# Nanobody design against a Chryseobacterium DUF3127 protein

The target is a DUF3127 domain-containing protein from Chryseobacterium sp., and the sequence used here may be a single domain of it. Its site is a mostly polar surface of strands and neighbouring loops, with some hydrophobic side chains exposed. The binder is a nanobody of 126 residues.

Target sequence: MEIYGTIIRRTEVEQKTENFRVQKFILDASYRDNTSGQMYENTLEFQVSGNSIEKLAAISDNSRVKVFFSPQGKEVEKKDGSGKFIAQNLNAWKFELLIQNQNGTQQSTGNNQSTTGSVYQK

Starting binder: QVQLVESGGGSVQAGGSLRLSCAASGNTVSELSRGWFRQAPGKEREGVAALSYLKGKTYYADSVKGRFTVSLDNAKNTVYLQMNSLKPEDTALYYCAAGWVSIHADPLVPKNYQYWGQGTQVTVSA

Predicted starting complex, target first:
């Protein structure tokens, strides 16, 4: 499945087990219908794991992207024994960069002399 | 790729008026938010006026409300800043910016914009 949006924040990478890391990011997938002028708010939480963590790390906050993802869910017993719930997430596994936000991350303090408006269409 | 070119800067006496223009070219520029920013010597770049694409609203810094008006000509991809009742403290290098600004972001904050012009000088003498 595919969706367009802006990465607005991310969590730290979390080591769940010896062999499993996860990270979450928030995507603002809001859009405007240009005919009606109606804005539709859509704010989504995504998960990345394994190799996809490094793919996300290459993309700065406030960048506009196309996110490739799969919904995943399973029924899980509640810890208190009161029944079951659906544990679900949106697993992102590929990104296409539409608009690179120059100087949008806290890590990019050294690159403001060579990059102005680094936005590419694929 | 989006390119922005400012024009209309110059020198004016206090109480005067100037109109800045920012011509934009490039793909999808009609779906971008537009902003005017300024930087005076020794100060940080600050938001002056913006048009939010997603929210369909205009935003102004408190220091310019009632004096400055931002507008957009979609057919020409050109944004304007009408500056009236100019004051010496309005003296600055004025930048036009464009970007995809999230509904969770402040449209008057420079870091939320991806494309920038080179700037045009506005000087207001007492």
């Amino acid at each position: 499945m595919e969706i367009y949006g802006t990465i607005i924040r991310r969590t730290e990478v979390e080591q769940k087990t010896e062999n499993f890391r996860v990270q979450k990011f928030i995507l603002d997938a809001s859009y405007r219908d240009n005919t009606s002028g109606q804005m539709y708010e859509n704010t989504l939480e995504f998960q990345v794991s394994g190799n996809s963590i490094e793919k996300l790390a290459a993309i700065s906050d406030n960048s506009r992207v196309k996110v490739f993802f799969s919904p995943q869910g399973k029924e899980v017993e509640k810890k208190d024994g009161s029944g079951k719930f659906i544990a679900q997430n949106l697993n992102a596994w590929k990104f296409e960069l539409l608009i690179q936000n120059q100087n949008g991350t806290q890590q990019s303090t050294g690159n403001n002399q060579s990059t102005t408006g680094s936005v590419y269409q694929k | 790729q989006v390119q922005l070119v400012e024009s209309g800067g110059g020198s004016v006496q206090a109480g005067g008026s100037l109109r800045l223009s920012c011509a934009a070219s490039g793909n999808t520029v009609s779906e971008l938010s537009r902003g005017w920013f300024r930087q005076a010597p020794g100060k940080e770049r600050e938001g002056v006026a913006a048009l939010s694409y997603l929210k369909g609203k205009t935003y102004y810094a408190d220091s310019v409300k009632g004096r400055f008006t931002v507008s957009l000509d979609n057919a020409k991809n050109t944004v304007y800043l009408q500056m009236n009742s100019l004051k010496p403290e309005d003296t600055a290098l004025y930048y036009c910016a464009a970007g995809w600004v999230s509904i969770h972001a402040d449209p008057l904050v420079p870091k939320n914009y991806q494309y920038w012009g080179q700037g045009t000088q506005v000087t207001v003498s007492a």

Numbering runs sequentially along each chain, with no antibody scheme. Every structure and every change in binding described here comes from computation, not experiment.

At the start, the binder's CDR1 and CDR2 loops meet the target around Tyr31, Arg32 and Asn34. CDR3 covers the rest, from the strands carrying target Thr6, Ile8 and Asp28 across to Asn62, Ile99 and Asn101. Each design makes one swap in the best design so far and is compared with it.

## Design 1: Glu31His

The model says Glu31His greatly weakens the interface. Glu31, in CDR1, hydrogen-bonds to target Asn34, whereas the histidine variant has no reliable pose. A shorter, stiffer imidazole may be unable to replace the carboxylate as a partner for that amide. Glutamate stays.

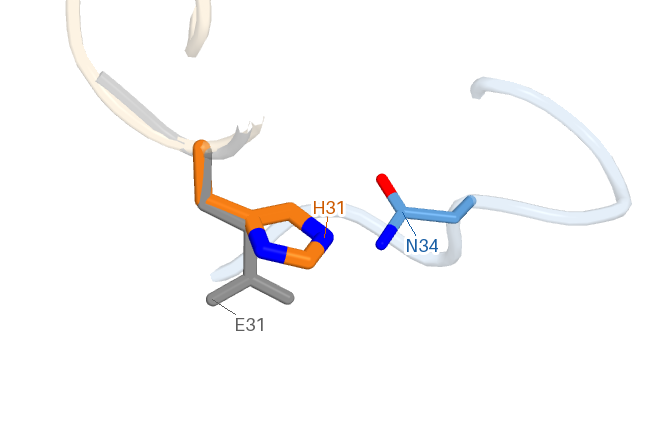
Glu31His near target Asn34, laid onto the earlier pose, with the old side chain gray, the new one orange and the target blue. The close-ups each come from a single predicted structure, whose polar contacts are dashed; the text follows the consensus of the predictions, so the two can differ.

## Design 2: Gln114Glu

The binder receives Gln114Glu, and the predicted outcome is a steep decline in binding. In CDR3, Gln114 rests against target Ile99 and hydrogen-bonds to Asn101 and the backbone of Asn62. With glutamate, the complex cannot be placed with confidence. The shape is almost unchanged, so the likely cost is the lost hydrogen-bond donor or the new charge beside Ile99. Glutamine is kept.

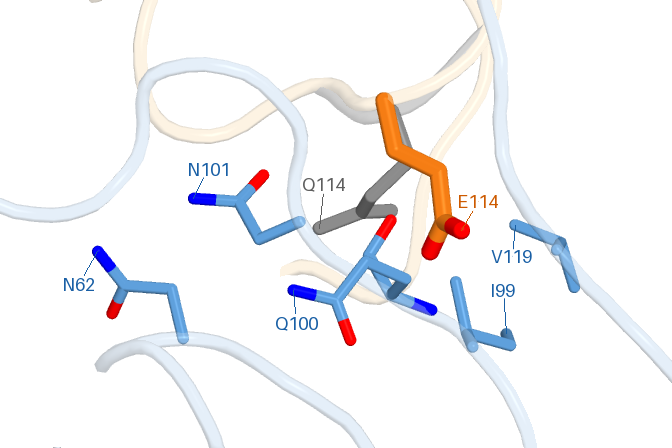
Gln114Glu, laid onto the earlier pose, near target Asn62, Ile99 and Asn101.

## Design 3: Thr28Ala

The Thr28Ala variant is predicted to bind about as tightly as the best design so far. The pose moves, but neither side chain at this CDR1 position makes lasting contact with the target, which probably explains the tolerance. The swap is not carried forward.

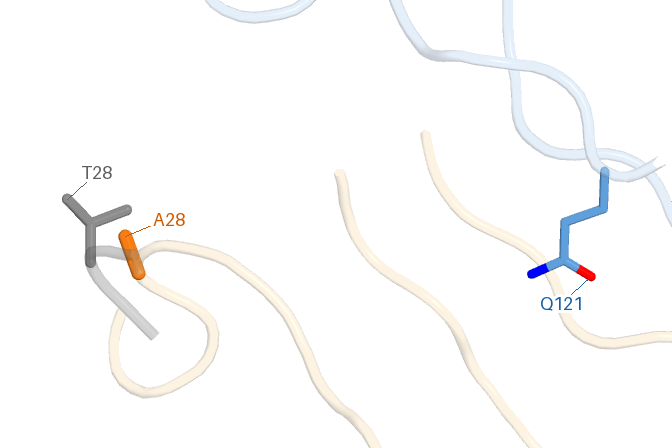
Thr28Ala with target Gln121.

## Design 4: Tyr53Asn

Introduced into CDR2, Tyr53Asn lowers the predicted affinity. Tyr53 lies against target Arg32, bonds to it through its own backbone, and hydrogen-bonds to Asn34. Asparagine only grazes Arg32, and as the pose shifts, binder Glu31 also loses its bond to Asn34. An aromatic ring offers arginine a broad face that a small amide cannot supply, which may be why this corner loosens. Tyrosine remains.

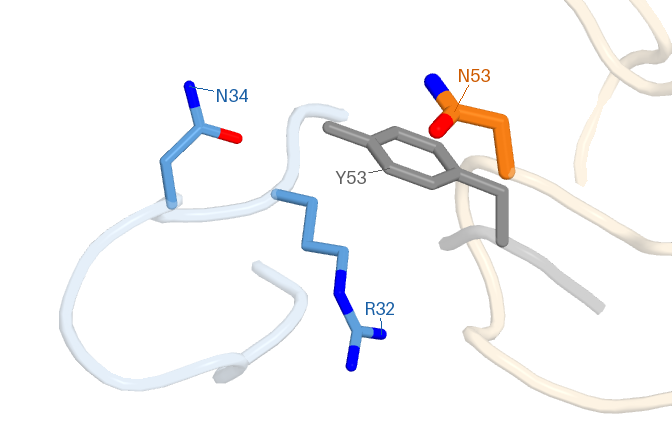
Tyr53Asn with target Arg32 and Asn34.

## Design 5: Tyr113Pro

According to the model, Tyr113Pro severely weakens the interface. Tyr113, in CDR3, only brushes target Asn101, yet the proline variant yields no dependable pose. So faint a contact hardly explains the loss. Proline restricts the backbone and removes its NH, so it may distort the loop next to binder Gln114. The swap is dropped.

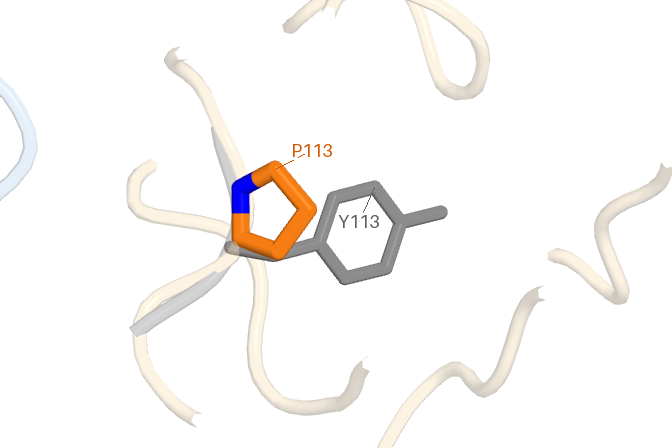
Tyr113Pro, laid onto the earlier pose, with no target residue close enough to draw.

## Design 6: Tyr115Val

With Tyr115Val in CDR3, the computed outcome is essentially no change in binding. Tyr115 leans on target Ile99, while valine, in a shifted pose, leans on Asn101. Binder Trp100 also loses its hydrogen bond to target Thr6. The interface seems able to absorb this rearrangement, but gains nothing, and tyrosine is retained.

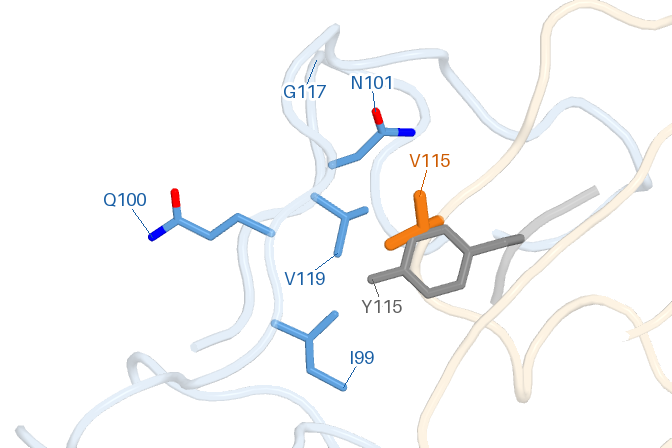
Tyr115Val with target Ile99, Gln100 and Asn101.

## Design 7: Gly56Asp

The Gly56Asp variant is expected to bind less tightly than the best design so far. Gly56, in CDR2, sits at the very edge of target Arg32. Aspartate might seem a natural partner for arginine, but the variant's pose is uncertain and no salt bridge can be claimed. The loop may need glycine's small size or backbone freedom, and glycine stays.

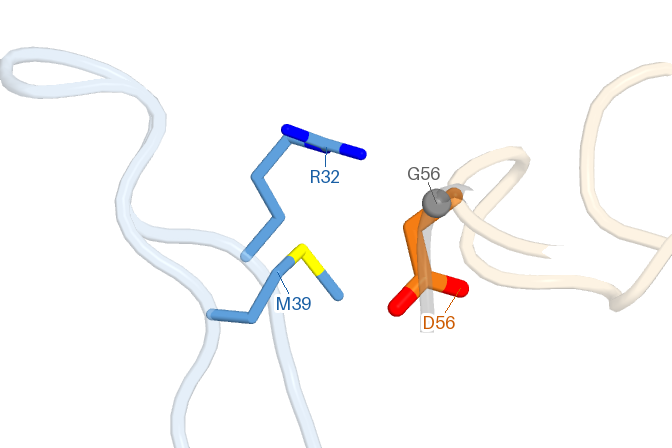
Gly56Asp with target Arg32 and Met39.

## Design 8: Ala105Arg

Placed in CDR3, Ala105Arg improves the predicted affinity. Alanine has no consistent contact with the target. In an adjusted pose, arginine packs against target Ile8 and hydrogen-bonds to both the Ile8 backbone and Asn62. Its long stem and hydrogen-donating tip appear to reach partners that a methyl group cannot. This becomes the best design so far.

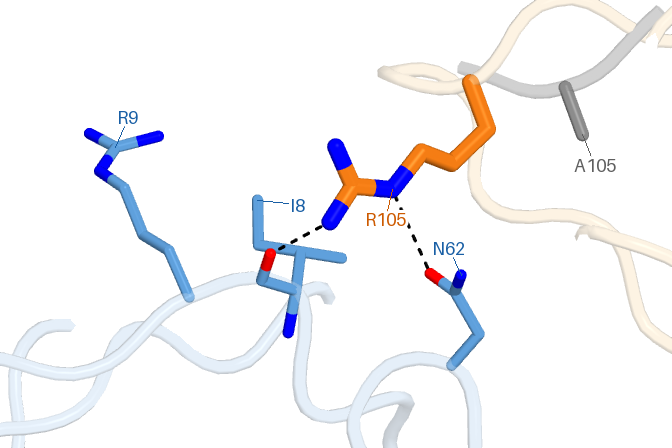
Ala105Arg with target Ile8, Arg9 and Asn62.

## Design 9: Asn112Tyr

The model has Asn112Tyr strengthening the interface. Asn112, in CDR3, makes only glancing contact with target Asn62 and Asn101, whereas tyrosine settles against Asn62. The pose shifts, and binder Gln114 gives up its bond to the Asn62 backbone. A flat ring against the target's amide plausibly outweighs that loss. Tyr112 is carried forward alongside Arg105.

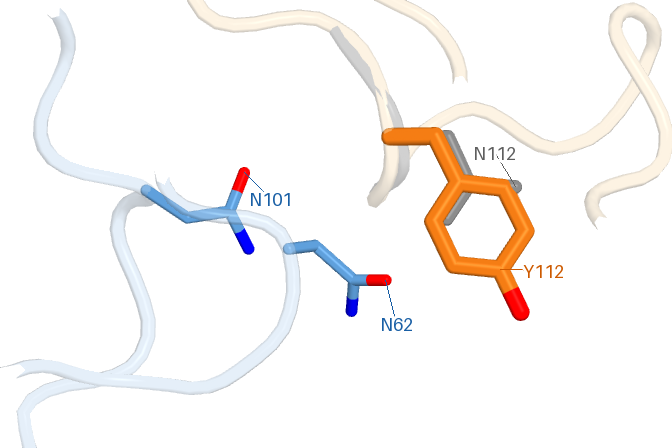
Asn112Tyr near target Asn62 and Asn101, with the old binder laid onto the new pose.

## Design 10: Thr58Val

The change Thr58Val leaves predicted binding much as it was. It replaces a hydroxyl with a methyl group at a CDR2 position where neither residue steadily engages the target. The pose shifts, but the hydroxyl seems to matter little to the interface. Threonine is left in place.

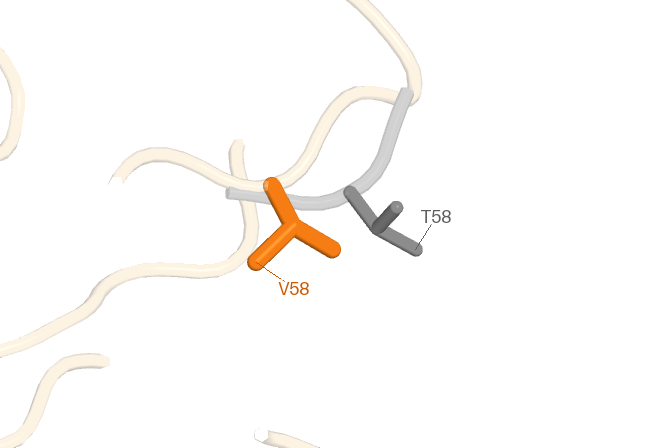
Thr58Val, with no target residue near enough to show.

## Design 11: Tyr113Leu

The Tyr113Leu variant is predicted to bind more tightly than the best design so far. By this stage Tyr113 has no stable contact with the target, and leucine merely skims Asn101, so the contacts do not account for the gain. Leucine may help CDR3 hold its shape, without the backbone constraint of proline. It joins Arg105 and Tyr112 in the best design so far.

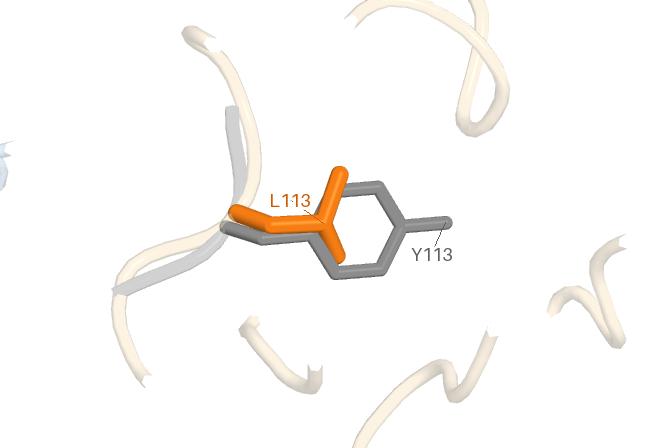
Tyr113Leu, with no target residue within drawing distance.

## Design 12: Ser102Thr

Introduced into CDR3, Ser102Thr sharply reduces the computed affinity. Ser102 fits against target Thr6 and Asp28 and hydrogen-bonds to Asp28. Threonine touches both and also Ile8, but the pose shifts and the hydrogen bond disappears. The extra methyl group probably crowds the spot and keeps the hydroxyl from meeting the carboxylate. More contact is not necessarily better contact, and serine stays.

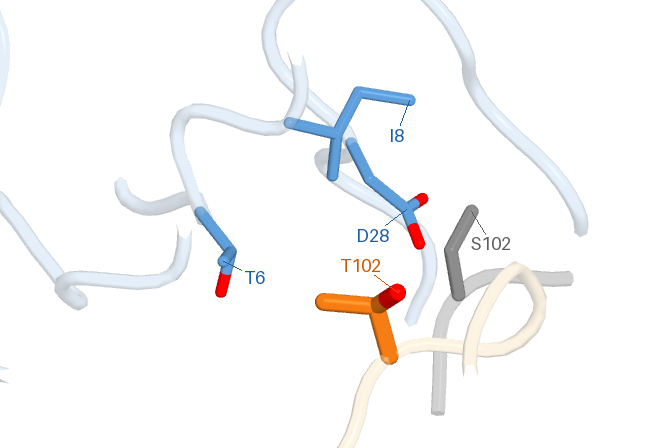
Ser102Thr with target Thr6, Ile8 and Asp28.

## Design 13: Tyr115Phe

In the model, Tyr115Phe leaves the strength of the interface intact. Despite a shift in pose, phenylalanine lies against target Ile99 as tyrosine does, so the hydroxyl looks dispensable. Together with the earlier valine, this suggests that the position accepts hydrophobic side chains of different sizes. The swap is not adopted.

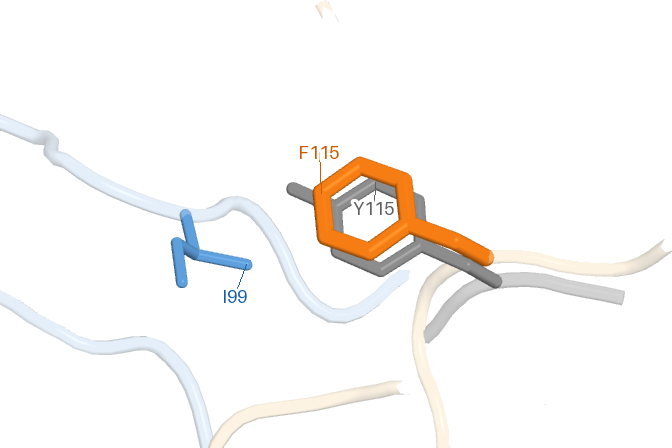
Tyr115Phe with target Ile99.

## Design 14: Tyr53Glu

When the binder takes Tyr53Glu, predicted binding declines. Glutamate keeps the backbone hydrogen bond to target Arg32 but loses tyrosine's packing on that residue and its bond to Asn34. In the shifted pose, binder Leu54 gains contact with target Ser30, which evidently does not compensate. Both asparagine and glutamate fall short here, suggesting that tyrosine's ring and reach matter more than an opposite charge. Tyr53 is kept.

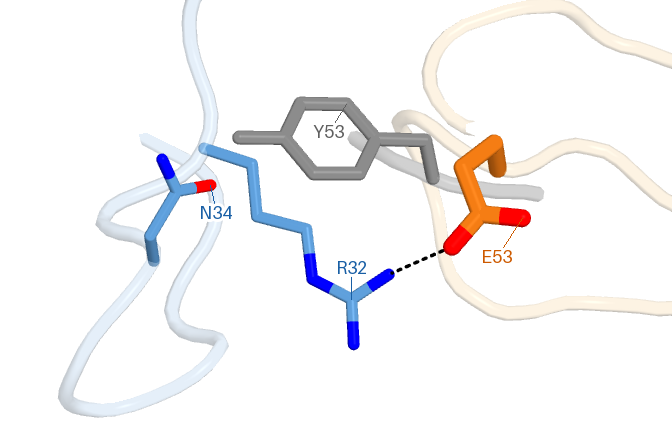
Tyr53Glu with target Arg32 and Asn34.

## Design 15: Leu32Arg

The Leu32Arg variant is expected to bind far less tightly than the best design so far. Binder Leu32, in CDR1, makes only marginal contact with target Ile99, and with arginine no trustworthy pose emerges. That light contact explains little. A long, charged side chain may disturb the binder's own loop packing or sit badly near the hydrophobic Ile99. Leucine stays.

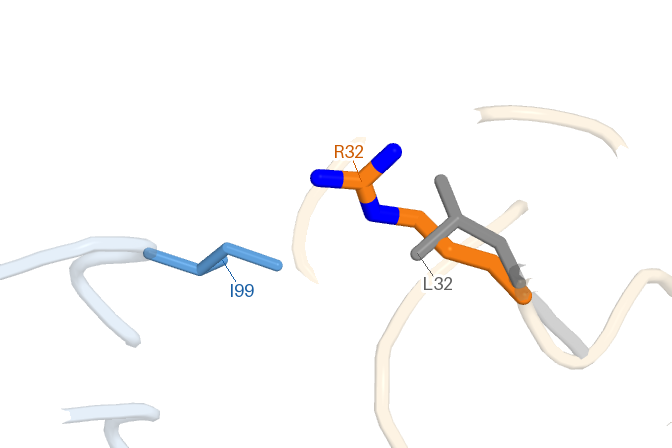
Leu32Arg, laid onto the earlier pose, near target Ile99.

## Design 16: Leu113Asn

Introducing Leu113Asn compromises the predicted affinity. Leucine's faint touch on target Asn101 is lost, and asparagine makes no persistent contact of its own. Leucine and asparagine are similar in shape but differ in polarity. With tyrosine and proline also faring worse, this position seems to prefer a flexible aliphatic side chain, perhaps for the loop's sake. Leu113 is retained.

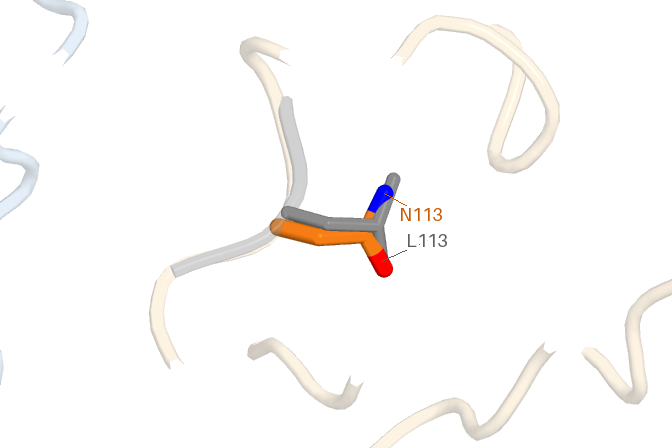
Leu113Asn, with no target residue close enough to appear.

## Design 17: Tyr112Arg

The model indicates that Tyr112Arg weakens the interface. Both side chains lie against target Asn62, so the contacts alone do not distinguish them. A rigid ring may cover that residue better than either flexible arginine or the original small asparagine, and arginine also adds a positive charge to a loop already carrying Arg105 and Lys111. Tyrosine stays.

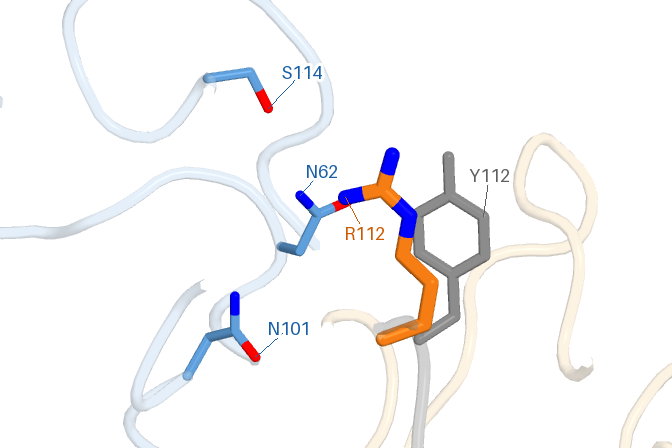
Tyr112Arg with target Asn62, Asn101 and Ser114.

## The final design

The best design overall is Ala105Arg/Asn112Tyr/Tyr113Leu, with all three swaps in CDR3. It is predicted to bind far better than the starting nanobody, and its interface is modelled with confidence.

Final binder: QVQLVESGGGSVQAGGSLRLSCAASGNTVSELSRGWFRQAPGKEREGVAALSYLKGKTYYADSVKGRFTVSLDNAKNTVYLQMNSLKPEDTALYYCAAGWVSIHRDPLVPKYLQYWGQGTQVTVSA

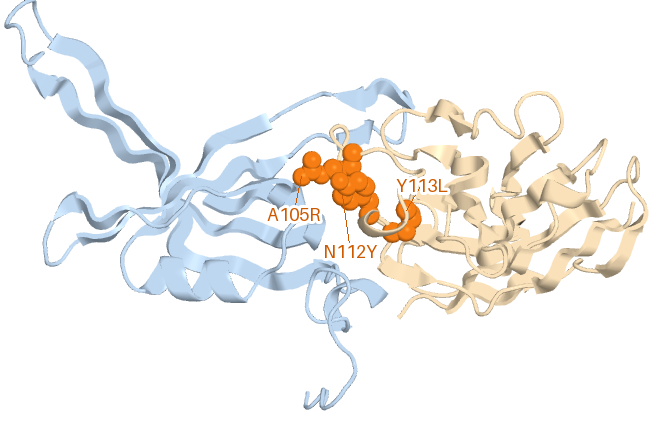
The whole final complex, with the target pale blue, the binder pale orange and the side chains of Ala105Arg/Asn112Tyr/Tyr113Leu as orange spheres.

## What this target wants from a binder

The predictions favor a CDR3 fitted closely to the target's strands. Binder position 102 calls for a small hydroxyl side chain, serine, to bond with target Asp28. Around it, binder Trp100 meets Thr6 and Arg64, Ile103 covers Ser30, Met39 and Glu41, and His104 contacts Ile8, Asp28 and Thr43. Those three binder residues are never swapped, so their preferences remain untested.

Further along CDR3, the predictions favor a long hydrogen-bond donor at 105, reaching the target's Ile8 backbone and Asn62, and an aromatic ring at 112 against Asn62. Leucine is preferred at 113 despite little contact, and a neutral amide at 114 beside target Ile99 and Asn101. The backbone of binder Lys111 adds bonds to target Asn101 and Asn103. At the other end of the site, the favored arrangement is binder Glu31 bonded to target Asn34, with binder Tyr53 lying on Arg32 and also reaching Asn34.

Binder positions 28, 58 and 115 tolerate the swaps tried. The predictions argue against crowding position 102, putting proline or asparagine at 113, giving up the rings at 53 and 112, and trading Glu31 for histidine. They also disfavor the charges tried at 32, 56 and 114, even where an opposite charge on the target lies close by, as it does at 56.